Sequence changes in a minibinder directed at bacterial leucyl/phenylalanyl-tRNA--protein transferase

Target, bacterial leucyl/phenylalanyl-tRNA--protein transferase: MIWLSDKIEFPDYAYTTKDGIIALGGDLSAERLIFAYENGIFPWFSEDEPIVWYCPLKRMVLYPDHLRISKSMRRLINKGTFTITENKNFEEVIYNCKNIDRNDGLGTWITNEMEQAYINLHKKGIAKSIEVWQNDVLVGGLYGLEINDIFCGESMFSKVSNASKIAFIYLVKKSSYKLIDCQVYNSHLASLGAKEIERATFLKVLKNLD

Starting binder: RERELRFVRRMLRRLAGILRAILEELKENIEDEEELNEALEIAFEVYLSLKERFEELERRLRQ

Modelled complex:
């Protein structure tokens, strides 16, 4: 584990701790964030912590053709009570993701600095959002980064039951991404067909190797 | 129950602040890069261990 300099670089993957931490410090500039995600590295830290960079030894992913949709979810989607948009209000999506974390009584991992950094990436066309509307009210959504042919899912929120699942299913079905990067284990996404793979396998896909 | 929950949350915030102070002190006082990286790793591993225990207690108190 290494403390980063101002140079846009990361240490060798062998420096990753058993907890999946590869580096501390640096900044949240667009250039560093893009370089990090291109190398399978992402920031994950709480408000009072330094910037913490992760490259987990196991990676949660969804292969699009492994998507599982339950009968109840199919019925819900087919009712047509939800409207889905892309990139209509990225700022509101990330704001809701940030505030849902605070309402759970846990420390927020989406800091003000993180929020602004991802809004900047959205202005550059790299960060994308999906919005789920009910009666013209934003009731769910997700955001993430488009890196090559991979969508790196960052966070999602749900104000009504299943709204975040609807956003995720839409993402997988409407896109041509090779892989959805879910980063760490999540039982919610496991129920939709996501699974953990070895980091080496994930990095091969990310970098278009083999 | 509610008092214990507020105490645990306050301790988590204080723990993160203490970690930041320790890391800054280590950076200022250890010149050898290998020794610094080892010290940073030890400090952060101890912090994560404590953080995880307090977060588990917080989850139990909310249930």
């Amino acid at each position: 584990m290494i403390w980063l300099s101002d140079k846009i670089e990361f240490p060798d993957y062998a420096y990753t701790t058993k907890d999946g931490i590869i580096a501390l410090g640096g900044d949240l500039s667009a250039e560093r964030l893009i370089f990090a995600y291109e190398n399978g590295i992402f920031p994950w830290f709480s408000e009072d912590e330094p910037i913490v960079w992760y490259c987990p030894l196991k990676r949660m992913v969804l292969y699009p053709d492994h998507l599982r949709i339950s009968k109840s979810m199919r019925r819900l989607i087919n009712k047509g009570t939800f409207t889905i948009t892309e990139n209509k209000n990225f700022e509101e999506v990330i704001y809701n993701c940030k505030n849902i974390d605070r309402n759970d009584g846990l420390g927020t991992w989406i800091t003000n600095e993180m929020e602004q950094a991802y809004i900047n990436l959205h202005k550059k066309g790299i960060a994308k959002s999906i919005e789920v509307w009910q009666n013209d009210v934003l009731v769910g959504g997700l955001y993430g980064l488009e890196i090559n042919d991979i969508f790196c899912g960052e966070s999602m929120f749900s104000k009504v039951s299943n709204a975040s699942k609807i956003a995720f299913i839409y993402l997988v079905k409407k896109s041509s991404y090779k892989l959805i990067d879910c980063q760490v284990y999540n039982s919610h996404l496991a129920s939709l067909g996501a699974k953990e793979i070895e980091r080496a396998t994930f990095l091969k896909v990310l970098k278009n190797l083999d | 129950r509610e008092r214990e929950l507020r105490f645990v949350r306050r301790m988590l915030r204080r723990l993160a602040g203490i970690l930041r102070a320790i890391l800054e002190e280590l950076k200022e006082n250890i010149e050898d890069e290998e020794e610094l990286n080892e010290a940073l790793e030890i400090a952060f591993e101890v912090y994560l261990s404590l953080k995880e225990r307090f977060e588990e207690l917080e989850r139990r108190l909310r249930q």

All structures and outcomes below are computed predictions, and none rests on a measurement of binding.

Trial 1. The change p.Glu41Trp replaces a glutamate in the binder's second helix that lies against target Met1 and Thr17. The variant is predicted to bind about as well as the starting design, which remains the incumbent. The tryptophan keeps the contact with Met1 and reaches target Ile21 and Leu24, while binder Phe44 loses Ile21 and binder Leu48 loses target Asp19. The large ring may simply redistribute packing, with its gains offset by its neighbours' losses.

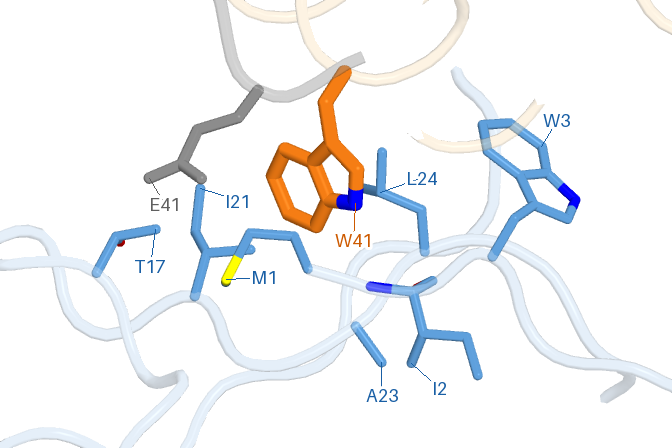
The p.Glu41Trp site with target Met1, Thr17, Ile21 and Leu24, showing the old side chain in gray, the new one in orange and target residues in blue. These views use one predicted model apiece and draw its polar contacts as dashes; the text follows the consensus of the predictions, so the two can differ.

Trial 2. In p.Ala16Ile/p.Phe44Lys, the first change affects a helix 1 alanine resting against target Asp48, and the second a helix 2 phenylalanine seated among target Ile21, Leu24 and Val52. This is a far poorer predicted binder and is dropped. It cannot be placed reliably on the target, so its contacts are unknown. A charged lysine would be costly to bury among aliphatic side chains, and isoleucine may crowd position 16, but the trial does not separate these effects.

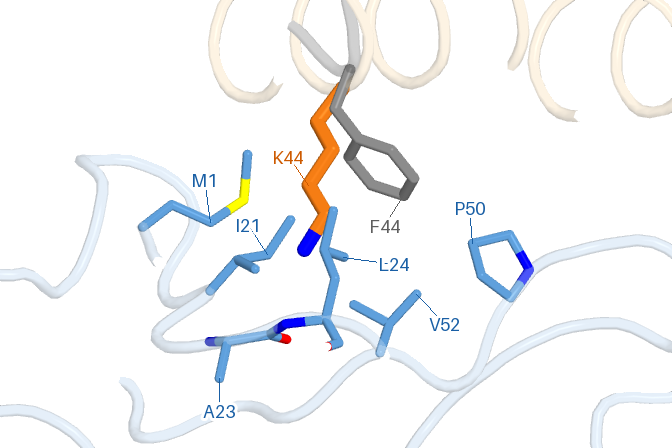
The p.Phe44Lys change, superimposed on the earlier design's pose, with target Ile21, Leu24 and Val52.

Trial 3. The change p.Arg9Gln removes a positive charge from helix 1, at a residue with no consistent contact with the target. Predicted binding is essentially unchanged, and the starting design stays. The glutamine makes no lasting contact either, although binder Leu48 slips away from target Asp19. Position 9 appears too peripheral for this exchange to matter.

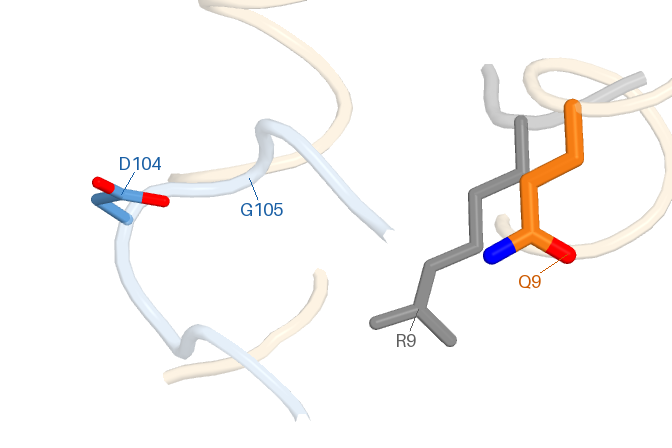
The p.Arg9Gln site with target Asp104 and Gly105.

Trial 4. Both changes in p.Leu40Met/p.Glu52Lys fall in helix 2, where Leu40 leans on target Trp3 and Glu52 sits close to the likewise negative target Asp19. The result is a better predicted binder, and it becomes the incumbent. Met40 stays against Trp3, and Lys52 forms a salt bridge with Asp19. Elsewhere, binder Arg20 gains a salt bridge with target Asp48 and binder Phe44 reaches target Pro50, while some contacts with the target's N-terminal residues are lost. Turning a repulsion into an attraction is a plausible source of the gain, although neither change is tested alone.

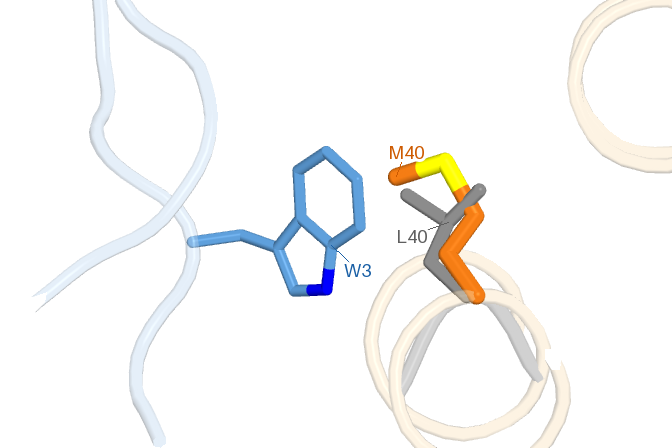
The p.Leu40Met change beside target Trp3, with the old binder superimposed on the new pose.

Trial 5. The pair p.Tyr47His/p.Lys52Arg alters two polar contacts on helix 2. Tyr47 both lies against and hydrogen-bonds to target Glu49, and Lys52 pairs with target Asp19. The variant is a poorer predicted binder than the incumbent and is not kept. His47 retains the hydrogen bond but not the packing, and Arg52 retains the salt bridge. The binder also shifts, so that its Arg20 trades the salt bridge with target Asp48 for a backbone hydrogen bond, and its Leu23 and Phe44 leave target Pro50. The smaller ring at position 47 may support this target loop less well, though the arginine could also contribute to the shift.

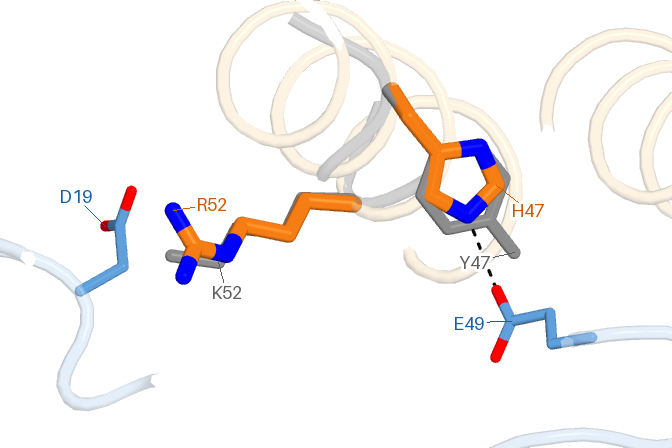
The p.Tyr47His/p.Lys52Arg sites with target Glu49 and Asp19, the old binder superimposed on the new pose.

Trial 6. In p.Phe44Tyr/p.Leu48Ala, a hydroxyl is added to the ring that contacts target Met1, Leu24, Pro50 and Val52, and a leucine that only grazes target Asp19 and Ile21 is shortened. A poorer predicted binder results, leaving the incumbent in place. Tyr44 keeps the same partners, Ala48 no longer reaches the target, and the salt bridge from binder Lys52 to Asp19 disappears. Either a polar group in a nonpolar site or the loss of support around Asp19 could be responsible.

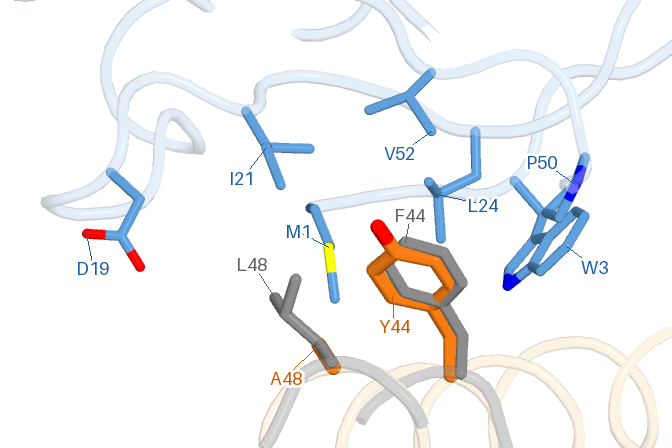
The p.Phe44Tyr/p.Leu48Ala sites with target Met1, Asp19, Ile21, Leu24, Pro50 and Val52.

Trial 7. The change p.Met40Arg puts a charged side chain where methionine rests on target Trp3. This variant is a better predicted binder and takes over as the incumbent. Arg40 also lies against Trp3, and its neighbours engage further: binder Asn37 contacts the same tryptophan, and binder Glu41 touches target Met1 and hydrogen-bonds to the Trp3 backbone. Leucine, methionine and arginine all offer a hydrocarbon surface to the indole ring. Arginine could add a cation–π interaction, which may explain its advantage over methionine.

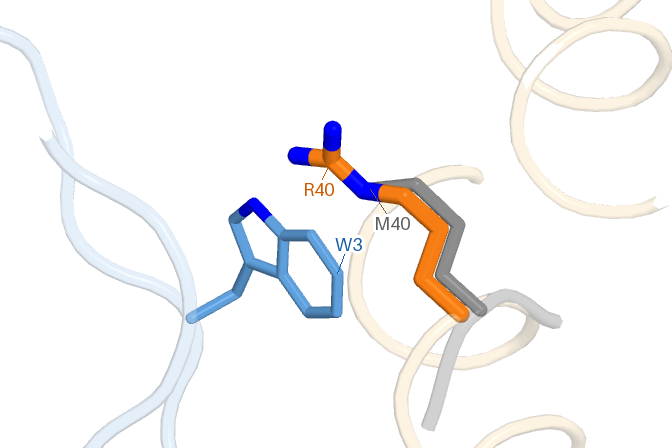
The p.Met40Arg site with target Trp3.

Trial 8. With p.Arg9Asn, a shorter, neutral residue replaces a helix 1 arginine that now brushes target Arg102, Asn103 and Gly105. The variant is a comparable predicted binder, and the incumbent is retained. Asn9 makes no regular contact, and the hydrogen bond from binder Glu41 to the backbone of target Trp3 is lost. Neither that bond nor the glancing contacts of Arg9 seem to contribute much.

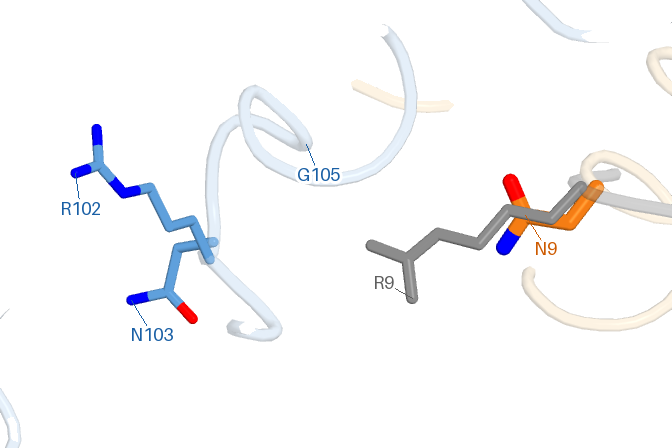
The p.Arg9Asn site with target Arg102, Asn103 and Gly105.

Trial 9. The change p.Glu41Thr shortens the helix 2 residue that touches target Met1 and hydrogen-bonds to the backbone of target Trp3. It yields a better predicted binder, which is carried forward as the incumbent. Thr41 forms a hydrogen bond with Trp3, while both this position and binder Glu45 give up their packing against Met1. A short hydroxyl side chain may make its bond at less cost than a flexible, charged glutamate. Tryptophan brought no gain here in trial 1, albeit in a different background, suggesting that a well-placed polar group matters more than bulk or loss of charge alone.

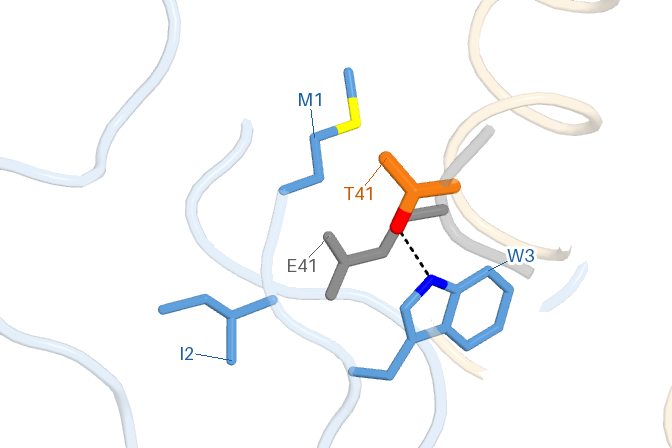
The p.Glu41Thr site with target Met1, Ile2 and Trp3.

Trial 10. In p.Ala16Val, two methyl groups are added to the helix 1 alanine facing target Asp48. The variant is a poorer predicted binder and is set aside. Val16 touches target Glu49 as well as Asp48, and binder Glu45 regains target Met1, so the added contacts do not account for the outcome. A branched, nonpolar side chain may crowd the acidic loop or shield it from water, and valine is also less favorable in a helix than alanine.

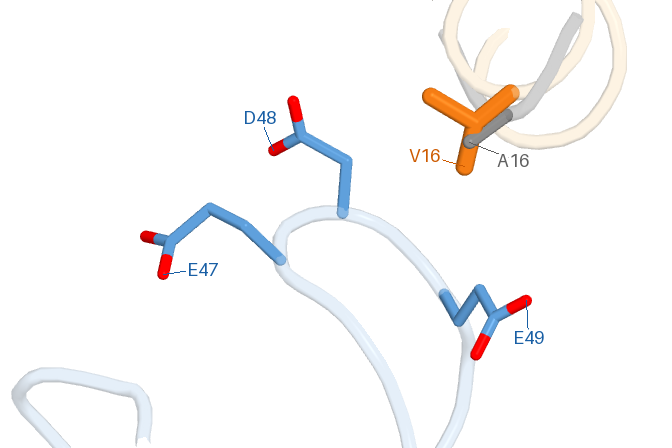
The p.Ala16Val site with target Glu47, Asp48 and Glu49.

Trial 11. The change p.Phe44Tyr is now made by itself, at the ring surrounded by target Met1, Leu24, Pro50 and Val52. Compared with the incumbent, which stays, this is a poorer predicted binder. The tyrosine contacts the same residues, and the likely cost is a hydroxyl held in nonpolar surroundings without a hydrogen-bond partner. This change could therefore account for at least part of the decline in trial 6.

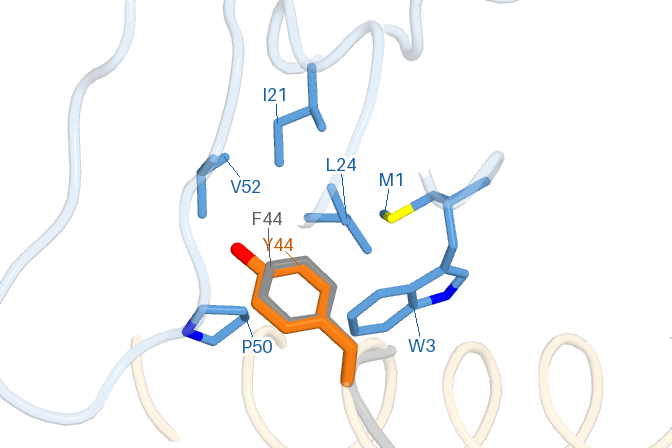
The p.Phe44Tyr site with target Met1, Leu24, Pro50 and Val52.

Trial 12. The pair p.Arg9Gln/p.Leu48Phe alters two marginal contacts, as Arg9 skims target Asp104, Gly105 and Leu106, and Leu48 skims target Met1, Asp19 and Ile21. Predicted binding is level with that of the incumbent, and neither change is adopted. Gln9 settles against Gly105 and Phe48 against Asp19 and Ile21, while binder Phe44 reaches Ile21 and binder Glu58 reaches Leu106. The closer contacts bring no evident benefit, perhaps because they lie mostly at the rim of the interface.

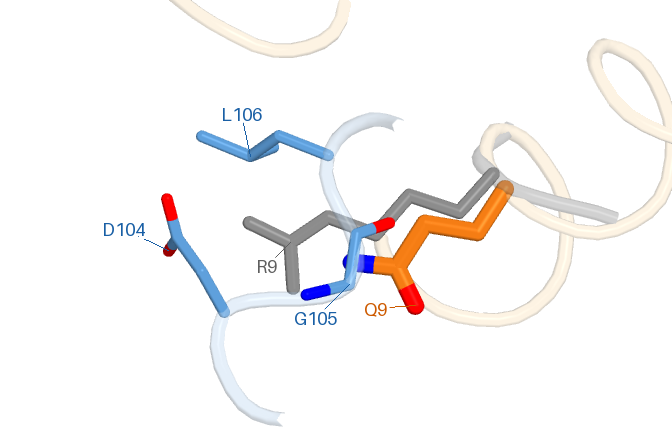
The p.Arg9Gln site with target Asp104, Gly105 and Leu106.

Trial 13. In p.Ala16Leu/p.Arg20Ser, both helix 1 residues face target Asp48, the alanine resting against it and the arginine adding packing and a salt bridge. The outcome is a far poorer predicted binder, and the incumbent stands. Leu16 contacts Asp48 and target Glu49, as valine did, and Ser20 makes only a hydrogen bond to the Asp48 backbone. Extra nonpolar bulk beside the acidic loop and loss of the countercharge probably both hurt, but their shares are unresolved.

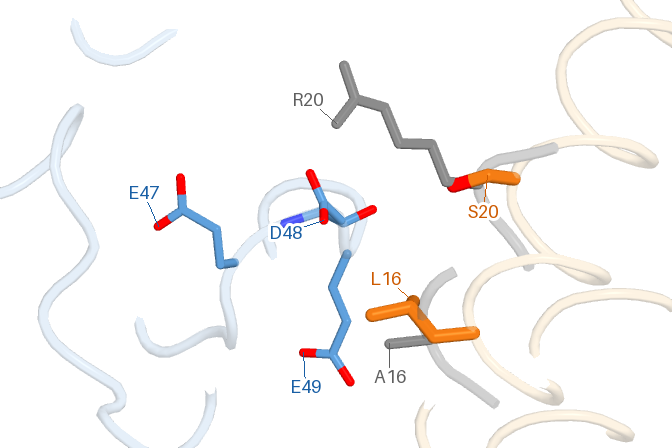
The p.Ala16Leu/p.Arg20Ser sites with target Glu47, Asp48 and Glu49.

Trial 14. The changes p.Phe44Gln/p.Leu48Val replace the aromatic contact with target Met1, Leu24, Pro50 and Val52, and trim the leucine that lightly touches target Met1, Asp19 and Ile21. This variant is a much poorer predicted binder and is discarded. No dependable arrangement of the complex emerges. A polar amide is probably a weak substitute for the phenyl ring in this hydrophobic site, although a contribution from Val48 cannot be excluded.

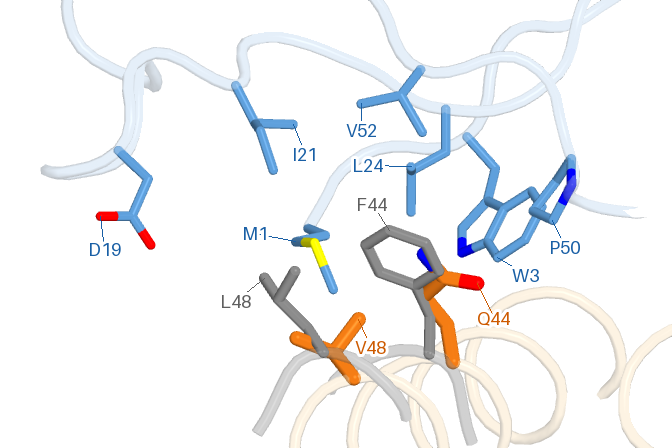
The p.Phe44Gln/p.Leu48Val sites with target Met1, Asp19, Ile21, Leu24, Pro50 and Val52.

Trial 15. The single change p.Phe44Asp puts a short acid in place of the ring that meets target Met1, Leu24, Pro50 and Val52. It gives a far poorer predicted binder, so the incumbent is unchanged. The position of the binder again becomes uncertain, this time with no second change involved. Aspartate would leave the site underfilled and bring negative charge to a nonpolar patch bordered by acidic loops. Together with the tyrosine, lysine and glutamine variants, this suggests that Phe44 anchors the interface.

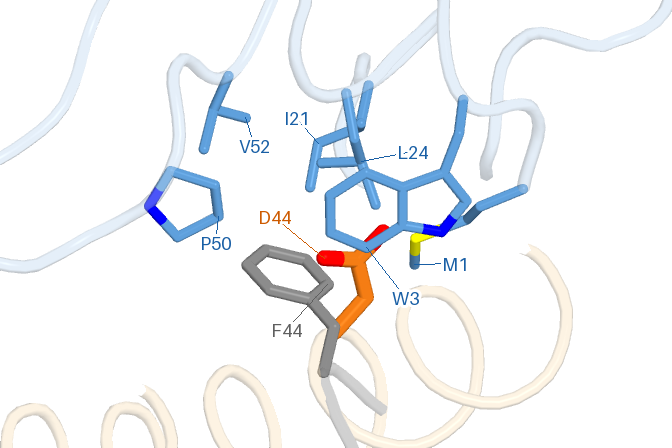
The p.Phe44Asp change, superimposed on the earlier design's pose, with target Met1, Leu24, Pro50 and Val52.

Trial 16. In p.Asn37Asp/p.Glu55Leu, both on helix 2, the asparagine lies against target Trp3 and the glutamate has no persistent partner on the target. The variant is neither a better nor a poorer predicted binder, and it is not taken forward. Asp37 keeps the contact with Trp3, and Leu55 remains clear of the target. The similar shapes of aspartate and asparagine, and the location of position 55 outside the interface, probably explain the tolerance.

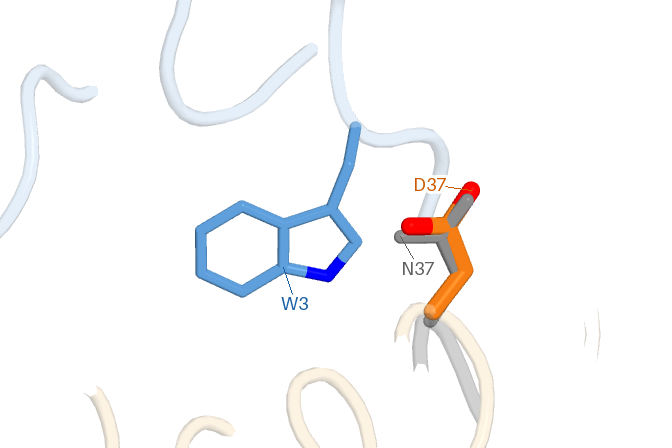
The p.Asn37Asp site with target Trp3.

Trial 17. The pair p.Arg20Lys/p.Glu45Leu exchanges the helix 1 arginine that lies along target Asp48 and forms a salt bridge with it, and a helix 2 glutamate in faint contact with target Met1. Predicted binding is about the same, and the incumbent is kept. Lys20 preserves both interactions with Asp48, and Leu45 sits more closely against Met1. Either long, basic residue appears to serve at position 20, while the added contact with Met1 shows no clear benefit.

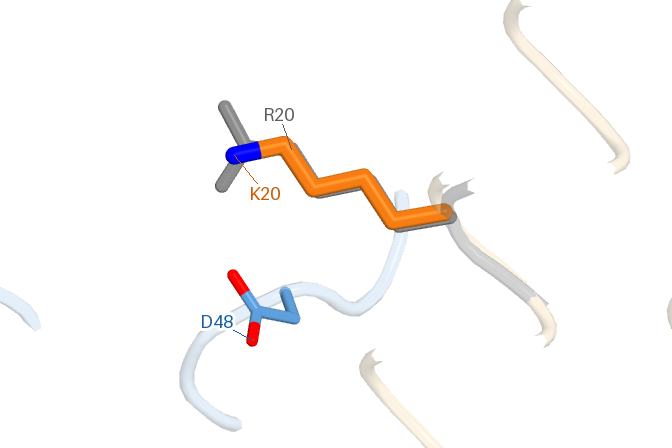
The p.Arg20Lys site with target Asp48.

The best design overall is the incumbent from trial 9. It carries p.Leu40Arg/p.Glu41Thr/p.Glu52Lys relative to the start and is a far better predicted binder, with a confidently modelled interface.

Final binder: RERELRFVRRMLRRLAGILRAILEELKENIEDEEELNEARTIAFEVYLSLKKRFEELERRLRQ

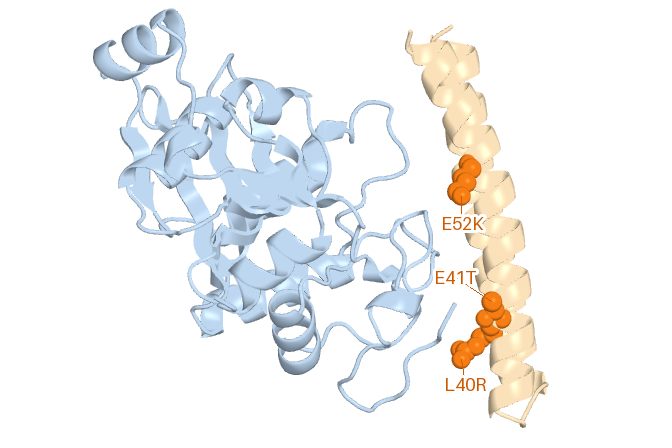
The final complex, with the target in pale blue, the binder in pale orange and side chains that differ from the start as orange spheres.

Against this target, the predictions favor a hydrophobic anchor flanked by positive charges. The anchor is phenylalanine at binder position 44, set among target Met1, Leu24, Pro50 and Val52. Target Trp3 provides a second focus, contacted by binder Leu23 and Asn37, with arginine preferred at position 40 and a hydrogen-bonding threonine at 41.

The target's acidic loops are matched by arginine or lysine at binder position 20 for Asp48, lysine at 51 for Glu49 and lysine at 52 for Asp19, although position 51 was never varied. The predictions also favor keeping binder Ala16 small beside Asp48, and binder Tyr47 in place to pack against and hydrogen-bond to Glu49.

The changes to avoid are polar or charged groups at binder position 44, even the hydroxyl of tyrosine, and larger nonpolar residues at 16. Evidence from paired changes also argues against an acid facing target Asp19 and against losing the positive charge facing target Asp48. Binder positions 9 and 55 tolerate the substitutions tried, and extra hydrophobic contact at 41, 45 or 48 brings no predicted gain in the variants tested.